The binder, an antibody Fv, covers a patch of strands on its target, ubiquitin, along with neighboring loops and a bit of helix. This surface mixes aromatic and aliphatic side chains with charged ones.

Target sequence: MYIDITIDLKNYDGSVFDLRLSNYLHIKQVIHIAWQAKQISLPKREGGWVRVVNKKAVFSGEYKLSDCGVTTGDRLEIL

Starting binder: VH: EVTLKESGPALVKPTQTLTLTCTFSGFSLSTPVAGVGWIRQPPGKALEWLANIYWDDKKSYNPSLKNRLTISKDTSKNQVVLTMTNMDPVDTATYYCARVQNIAFDVWGQGTMVTVSS VL: DIQMTQSPSSLSASVGDRVTITCLASEDIEFTLAWYQQKPGKAPKLLIYAAYDLQSGVPSRFSGSGSGTDYTLTISSLQPEDFATYYCQQARSYSWTFGGGTKVEIK

This is the structural model for those sequences.
Amino acid sequence: MYIDITIDLKNYDGSVFDLRLSNYLHIKQVIHIAWQAKQISLPKREGGWVRVVNKKAVFSGEYKLSDCGVTTGDRLEIL
Amino acid sequence: EVTLKESGPALVKPTQTLTLTCTFSGFSLSTPVAGVGWIRQPPGKALEWLANIYWDDKKSYNPSLKNRLTISKDTSKNQVVLTMTNMDPVDTATYYCARVQNIAFDVWGQGTMVTVSS
Amino acid sequence: DIQMTQSPSSLSASVGDRVTITCLASEDIEFTLAWYQQKPGKAPKLLIYAAYDLQSGVPSRFSGSGSGTDYTLTISSLQPEDFATYYCQQARSYSWTFGGGTKVEIK
């Protein structure tokens, strides 16, 4: 199932942008896509942690978006 | 309302195996990303993490104690069990179980005091 | 294995004071830091998760800050019910670690 989410890179280059992607992706895959899309030069952190800002929840990069209950309209801050 | 309660013996002799049961309600380990952990606190001392178990049966153990610890779950009974072998008087502590959410312990049981002595 | 150094080990403060408690991690813990409050004879209570997210039901006078290895809990105006021991805890690795605790006493 495809969803529309906002990626927040305030801990990196400060950019904020939207992605449309499959909710079967793991969070680490989402982070990889974000790095490619914005050509981020800073290294990814190993844990791939994200904060779902609007839901006040924190998840490991090892989990799928669907298992974390991430849906269209969610804002993901990459930690 | 989420609650957790520890049960097990109050007194254990040195070398015996401790078995503690955490019975919880208001949440389920069938829910993705849910978990339960165990923490202990010797009298007057700091908190010490023991082990976590998650909905997908992934487990993690305090590396200094991993050879003595086993954690398991029975999702249908809303129970998590911790087994700790070869108890010693230094293991005297209050033992807590707690829900793991948002990579923290957001709800705790009341704790159970376990004394290890001859 | 990530060590957490919490300071101070104890402090005395008056009602209304601004109180800060610090935790230093031995390596970058990527905001995976929680703060707990514990009163004598009681189980700990979660205050803050993910370095700065306030747990539901926790008063807004509590706040968390920091990044990398350095994290801080702040109580903006100390209340009588805030005299307790405070613990930090890292969750960056599969091996979770608590700080040694900070006892906040009335003066």

Numbering runs sequentially along each chain, without an antibody numbering scheme. Binder residues are marked heavy or light, and unmarked residues belong to the target. Every structure and binding change described here is a computational prediction, not a measurement.

## Design 1: light 31

With F to Q at light position 31, the binder is predicted to engage the target about as strongly as the starting design, which remains the running best. In CDR-L1, phenylalanine rests against N11 and L79, whereas glutamine only grazes these residues, R51 and E77. The aromatic contact appears dispensable.

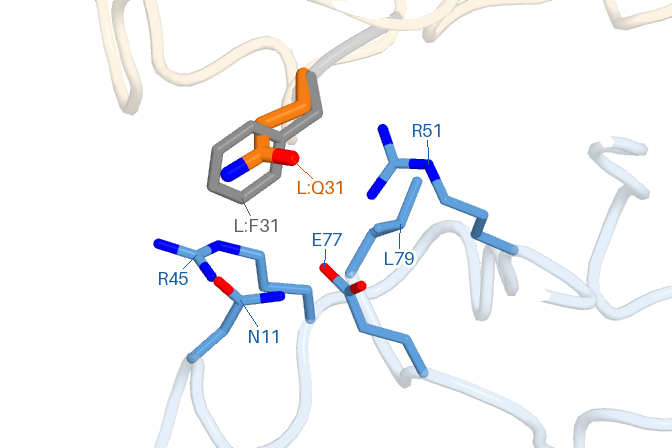
F (gray) to Q (orange) at light position 31, with target N11, R45, R51, E77 and L79 in blue. These views use one predicted model apiece and draw its polar contacts as dashes; some don't hold up in repeat predictions, and the text doesn't count them.

## Design 2: heavy 32

Substituting P to Y at heavy position 32 gives far worse predicted binding. The CDR-H1 proline lies against D67 in the target's helix. The variant cannot be placed reliably, so its contacts offer no explanation, though tyrosine may be too bulky or may loosen the loop.

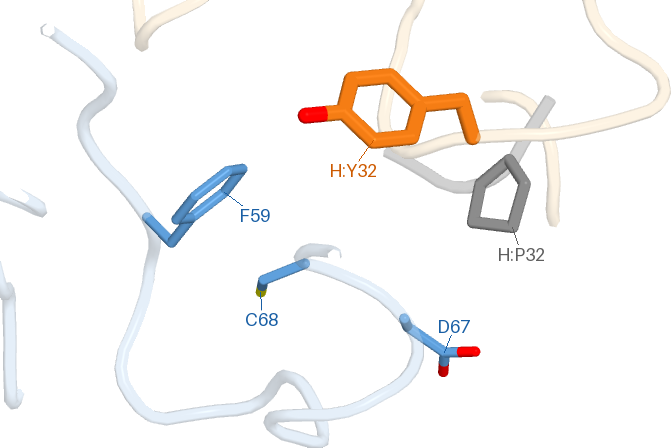
P to Y at heavy position 32, overlaid on the earlier pose beside F59, D67 and C68.

## Design 3: light 94

For Y to R at light position 94, predicted affinity is improved, and this design becomes the running best. The CDR-L3 tyrosine hydrogen-bonds to E62, while arginine makes no lasting contact with the target. A positive charge near E62 might help, but the contacts do not explain the gain.

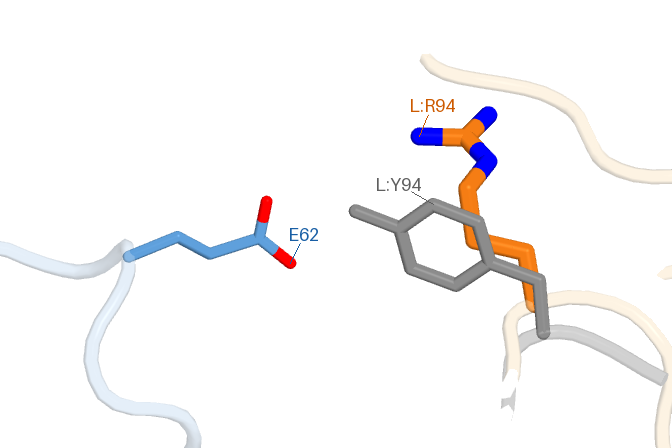
Y to R at light position 94, shown with E62.

## Design 4: light 50

After A to S at light position 50, computed affinity is far lower than that of the running best. This CDR-L2 alanine touches V58 and hydrogen-bonds to R51 through its backbone. The serine variant has no dependable modelled position; perhaps the site is too snug or nonpolar for an added hydroxyl.

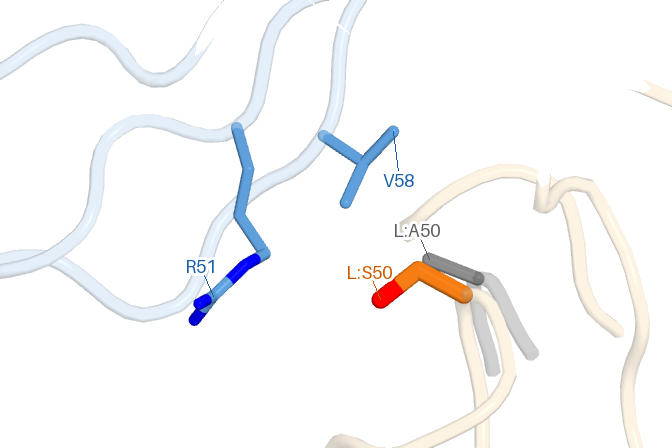
A to S at light position 50, shown with R51 and V58.

## Design 5: heavy 33

The substitution V to I at heavy position 33 is predicted to preserve affinity, leaving the running best unchanged. Either side chain in CDR-H1 nestles against F59, Y63, D67 and C68, although light E30 loses a hydrogen bond to W49 in the variant. The patch seems to have room for an extra carbon.

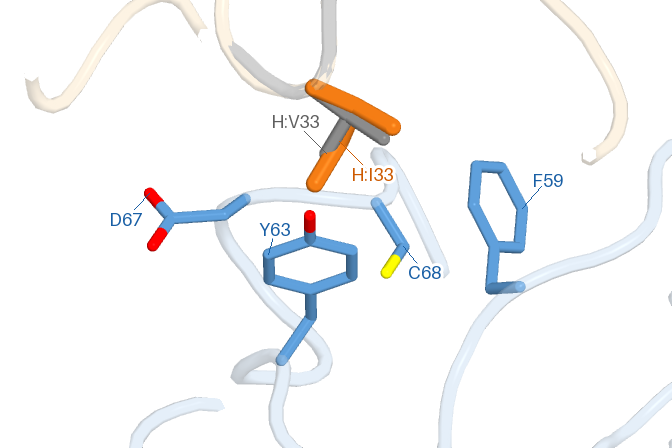
V to I at heavy position 33, among F59, Y63, D67 and C68.

## Design 6: heavy 33

Relative to the running best, V to G at heavy position 33 makes a far poorer predicted binder. Glycine keeps none of valine's packing against F59, Y63, D67 and C68. Heavy P32 also loses contact with D67, and light A50 with V58, suggesting that a side chain here helps seat both chains.

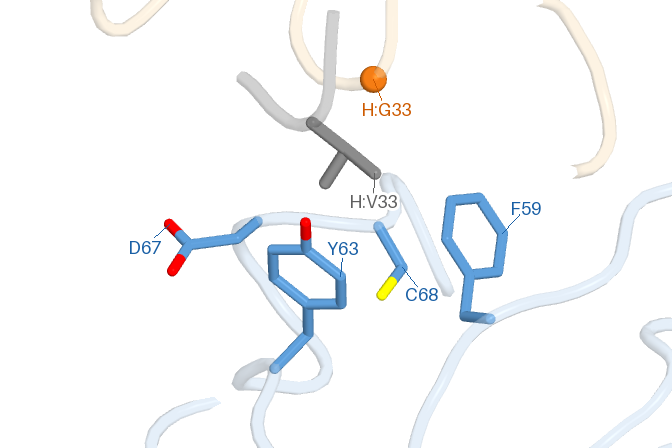
V to G at heavy position 33, among F59, Y63, D67 and C68.

## Design 7: light 32

With T to G at light position 32, the binder is expected to engage the target less strongly than the running best. Threonine leans on W49, which glycine hardly reaches. Light E30 also loses its hold on W49, and light D28 its salt bridge to R45. New contacts from heavy I103 to F59 and S60 apparently cannot offset a looser CDR-L1.

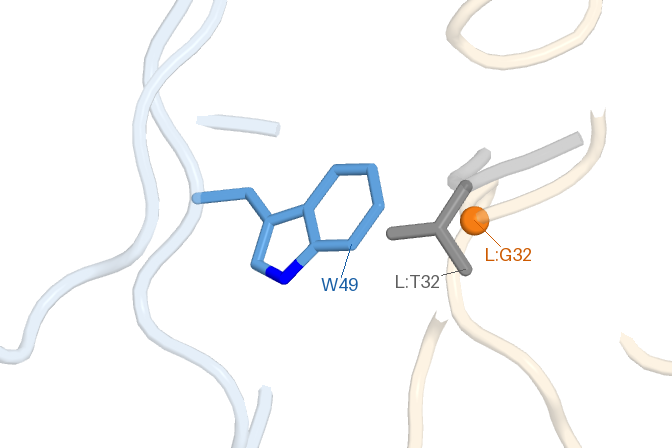
T to G at light position 32, beside W49.

## Design 8: light 30

Substituting E to P at light position 30 gives better predicted binding and a new running best. Glutamate lies against R45 and W49, hydrogen-bonding to W49 and the backbone of E46 and G47. Proline gives up those bonds and sits against R45 and L79, while light Y49 gains packing with K56. Its ring may stiffen CDR-L1 and spare the cost of stripping water from a charge.

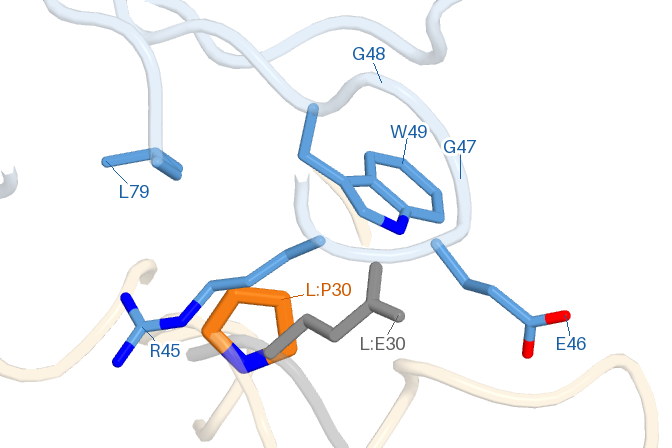
E to P at light position 30, with the target loop from R45 to W49 and with L79.

## Design 9: light 91

For A to P at light position 91, predicted affinity is essentially unaltered, and alanine stays. Both residues, in CDR-L3, merely brush W49. Heavy I103 gains contact with F59 and light S93 a hydrogen bond to E46, a reminder that added contacts need not improve a design.

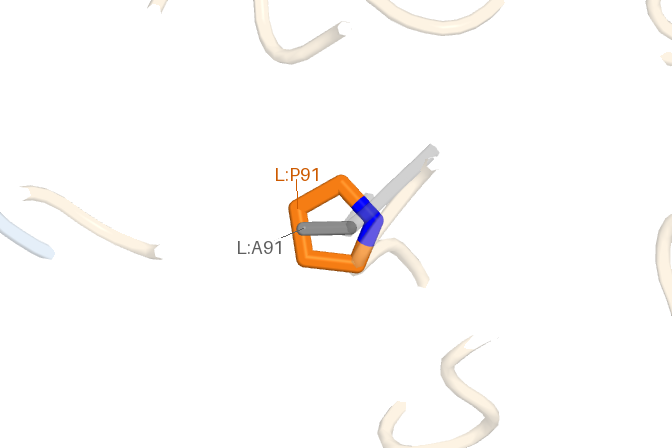
A to P at light position 91, with no target residue near enough to draw.

## Design 10: light 50

After A to W at light position 50, computed affinity falls far below that of the running best. Alanine fits beside R51 and V58, where a large indole ring probably has no room. This remains an inference, because the variant's placement is uncertain.

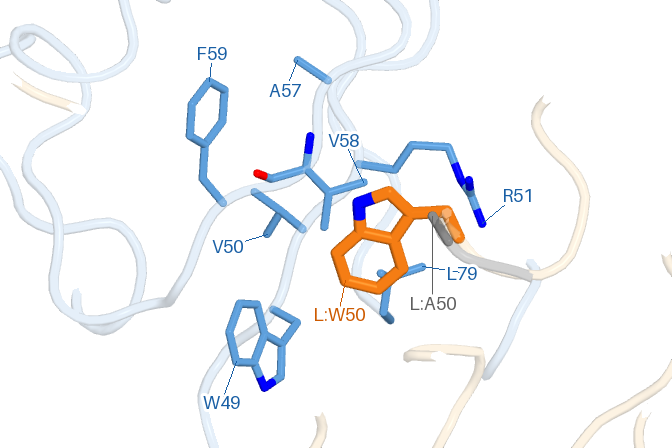
W in place of A at light position 50, overlaid on the earlier pose near W49, R51, V58 and their neighbors.

## Design 11: light 28

The substitution D to W at light position 28 is predicted to lower affinity. The CDR-L1 aspartate forms a salt bridge with R45. Tryptophan simply lies against that arginine, and light P30 loses its own contact with it. Packing alone seems a poor trade for the charge pair.

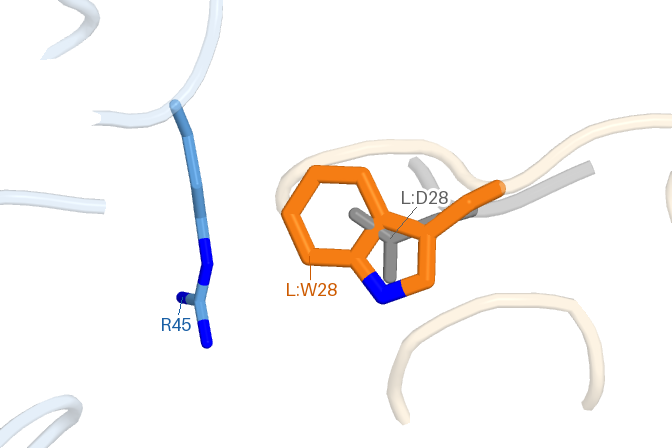
D to W at light position 28, beside R45.

## Design 12: heavy 33 and light 92

Together, V to I at heavy position 33 and R to S at light position 92 make a better predicted binder, and both enter the running best. Isoleucine keeps valine's contacts with F59, Y63 and D67 and adds C68, which valine misses in this background.

In CDR-L3, serine gives up arginine's salt bridge and scarcely reaches E46, but neighboring light S93 now hydrogen-bonds to E46 through both backbone and side chain. Heavy N102 loses its packing against A57. Isoleucine alone is neutral in an earlier background and serine is never tested alone, so the gain belongs to the pair.

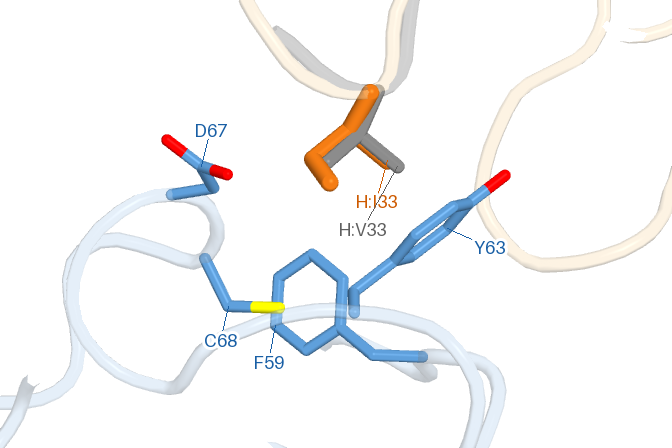
V to I at heavy position 33, shown with F59, Y63, D67 and C68.

## Design 13: heavy 33

With I to R at heavy position 33, the binder is predicted to engage the target less strongly than the running best. Arginine still touches F59, D67 and C68 and adds hydrogen bonds to the backbone of D67 and C68, but it loses Y63. Even with a new salt bridge from heavy K58 to E62, this partly aromatic patch seems better served by a branched, nonpolar residue.

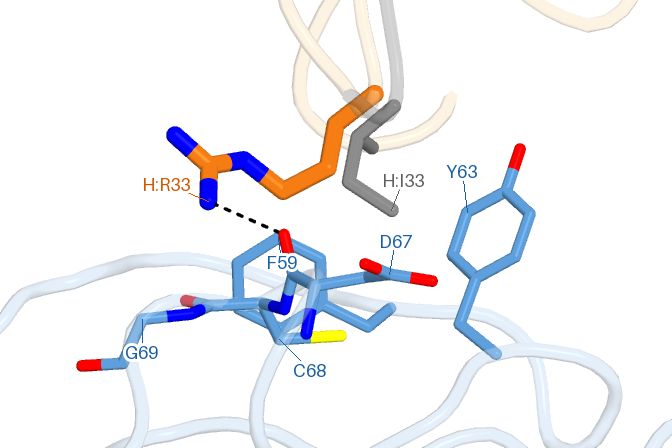
I to R at heavy position 33, among F59, Y63, D67, C68 and G69.

## Design 14: light 50

Substituting A to R at light position 50 gives far worse predicted binding. Alanine's backbone hydrogen-bonds to R51, whereas the variant yields no trustworthy arrangement. Repulsion from R51 is possible, but serine and tryptophan also fare badly, so limited space is the simpler inference.

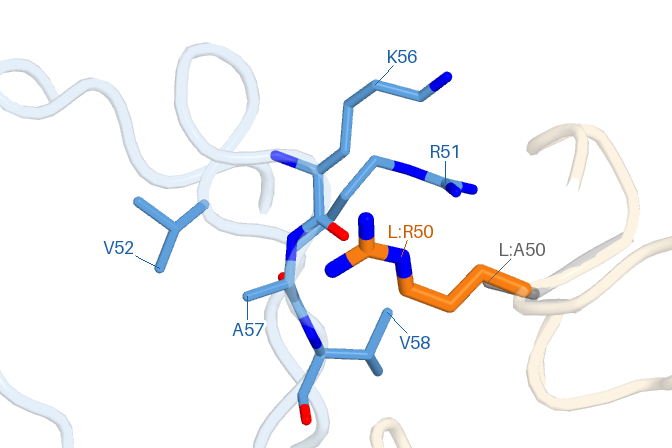
A to R at light position 50, overlaid on the earlier pose near R51, V52, K56, A57 and V58.

## Design 15: light 28

For D to Y at light position 28, predicted affinity is about the same, and aspartate stays. Tyrosine replaces the salt bridge to R45 with both packing and a hydrogen bond. Tryptophan makes no such bond, which suggests that a polar link to R45 matters more than a negative charge.

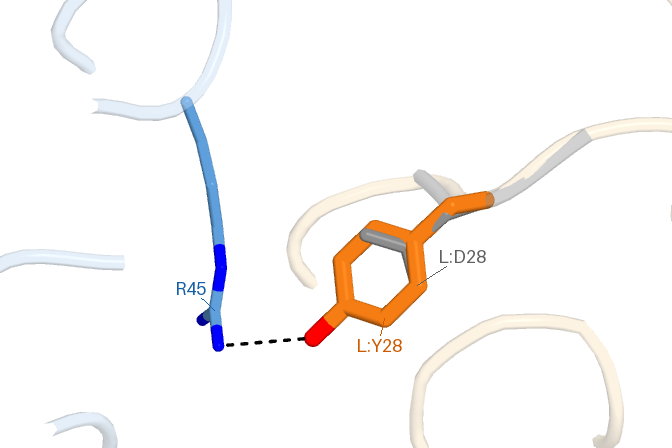
D to Y at light position 28, beside R45.

## Design 16: heavy 102

After N to V at heavy position 102, computed affinity is far lower than that of the running best. The CDR-H3 asparagine hydrogen-bonds to the backbone of V58. Valine's side chain cannot, and it settles against W49 and F59 instead. Heavy I103 loses V58 and light S93 loses its bonds to E46, so asparagine probably helps align the wider interface.

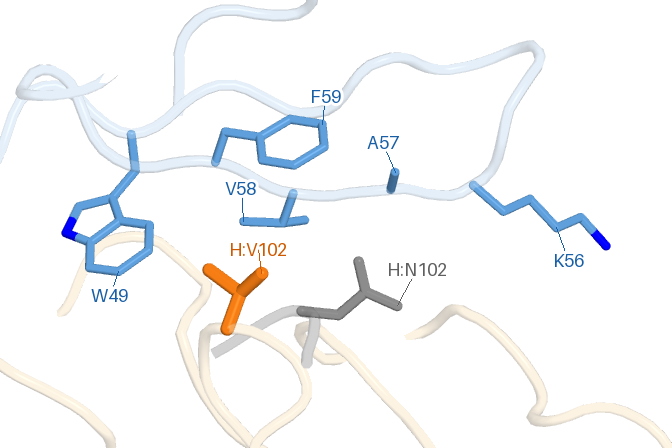
N to V at heavy position 102, with W49, K56, A57, V58 and F59.

## What the predictions favor

The best design overall is design 12. It carries V to I at heavy position 33, E to P at light position 30, R to S at light position 92 and Y to R at light position 94. It is predicted to bind far better than the start, and its interface is modelled with confidence.

Final binder: VH: EVTLKESGPALVKPTQTLTLTCTFSGFSLSTPIAGVGWIRQPPGKALEWLANIYWDDKKSYNPSLKNRLTISKDTSKNQVVLTMTNMDPVDTATYYCARVQNIAFDVWGQGTMVTVSS VL: DIQMTQSPSSLSASVGDRVTITCLASEDIPFTLAWYQQKPGKAPKLLIYAAYDLQSGVPSRFSGSGSGTDYTLTISSLQPEDFATYYCQQASSRSWTFGGGTKVEIK

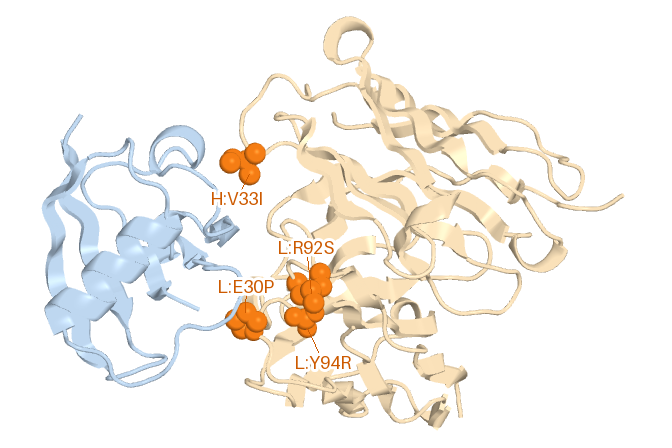
The final complex, with the target pale blue, the binder pale orange and side chains that differ from the start as orange spheres.

Along the target's strands, the predictions favor alanine at light 50 beside R51 and asparagine at heavy 102, bonded to the backbone of V58. Around them, heavy I103 covers W49 and V58, light Y49 meets K56, and light Y52 and light D53 hold R51, though these positions are not varied. Near the helix, the preference is for proline at heavy 32 and a branched, nonpolar side chain at heavy 33 against F59 and Y63.

At the loop from R45 to W49, the predictions favor proline at light 30, threonine at light 32 and a polar partner for R45, aspartate or tyrosine, at light 28. In CDR-L3 they favor arginine at light 94 and, together with heavy I33, serine at light 92. Light 31 and light 91 tolerate the substitutions tried.

The predictions argue against enlarging light 50, placing tyrosine at heavy 32 or arginine at heavy 33, cutting heavy 33 or light 32 down to glycine, and trading the polar bonds of heavy 102 or light 28 for packing alone.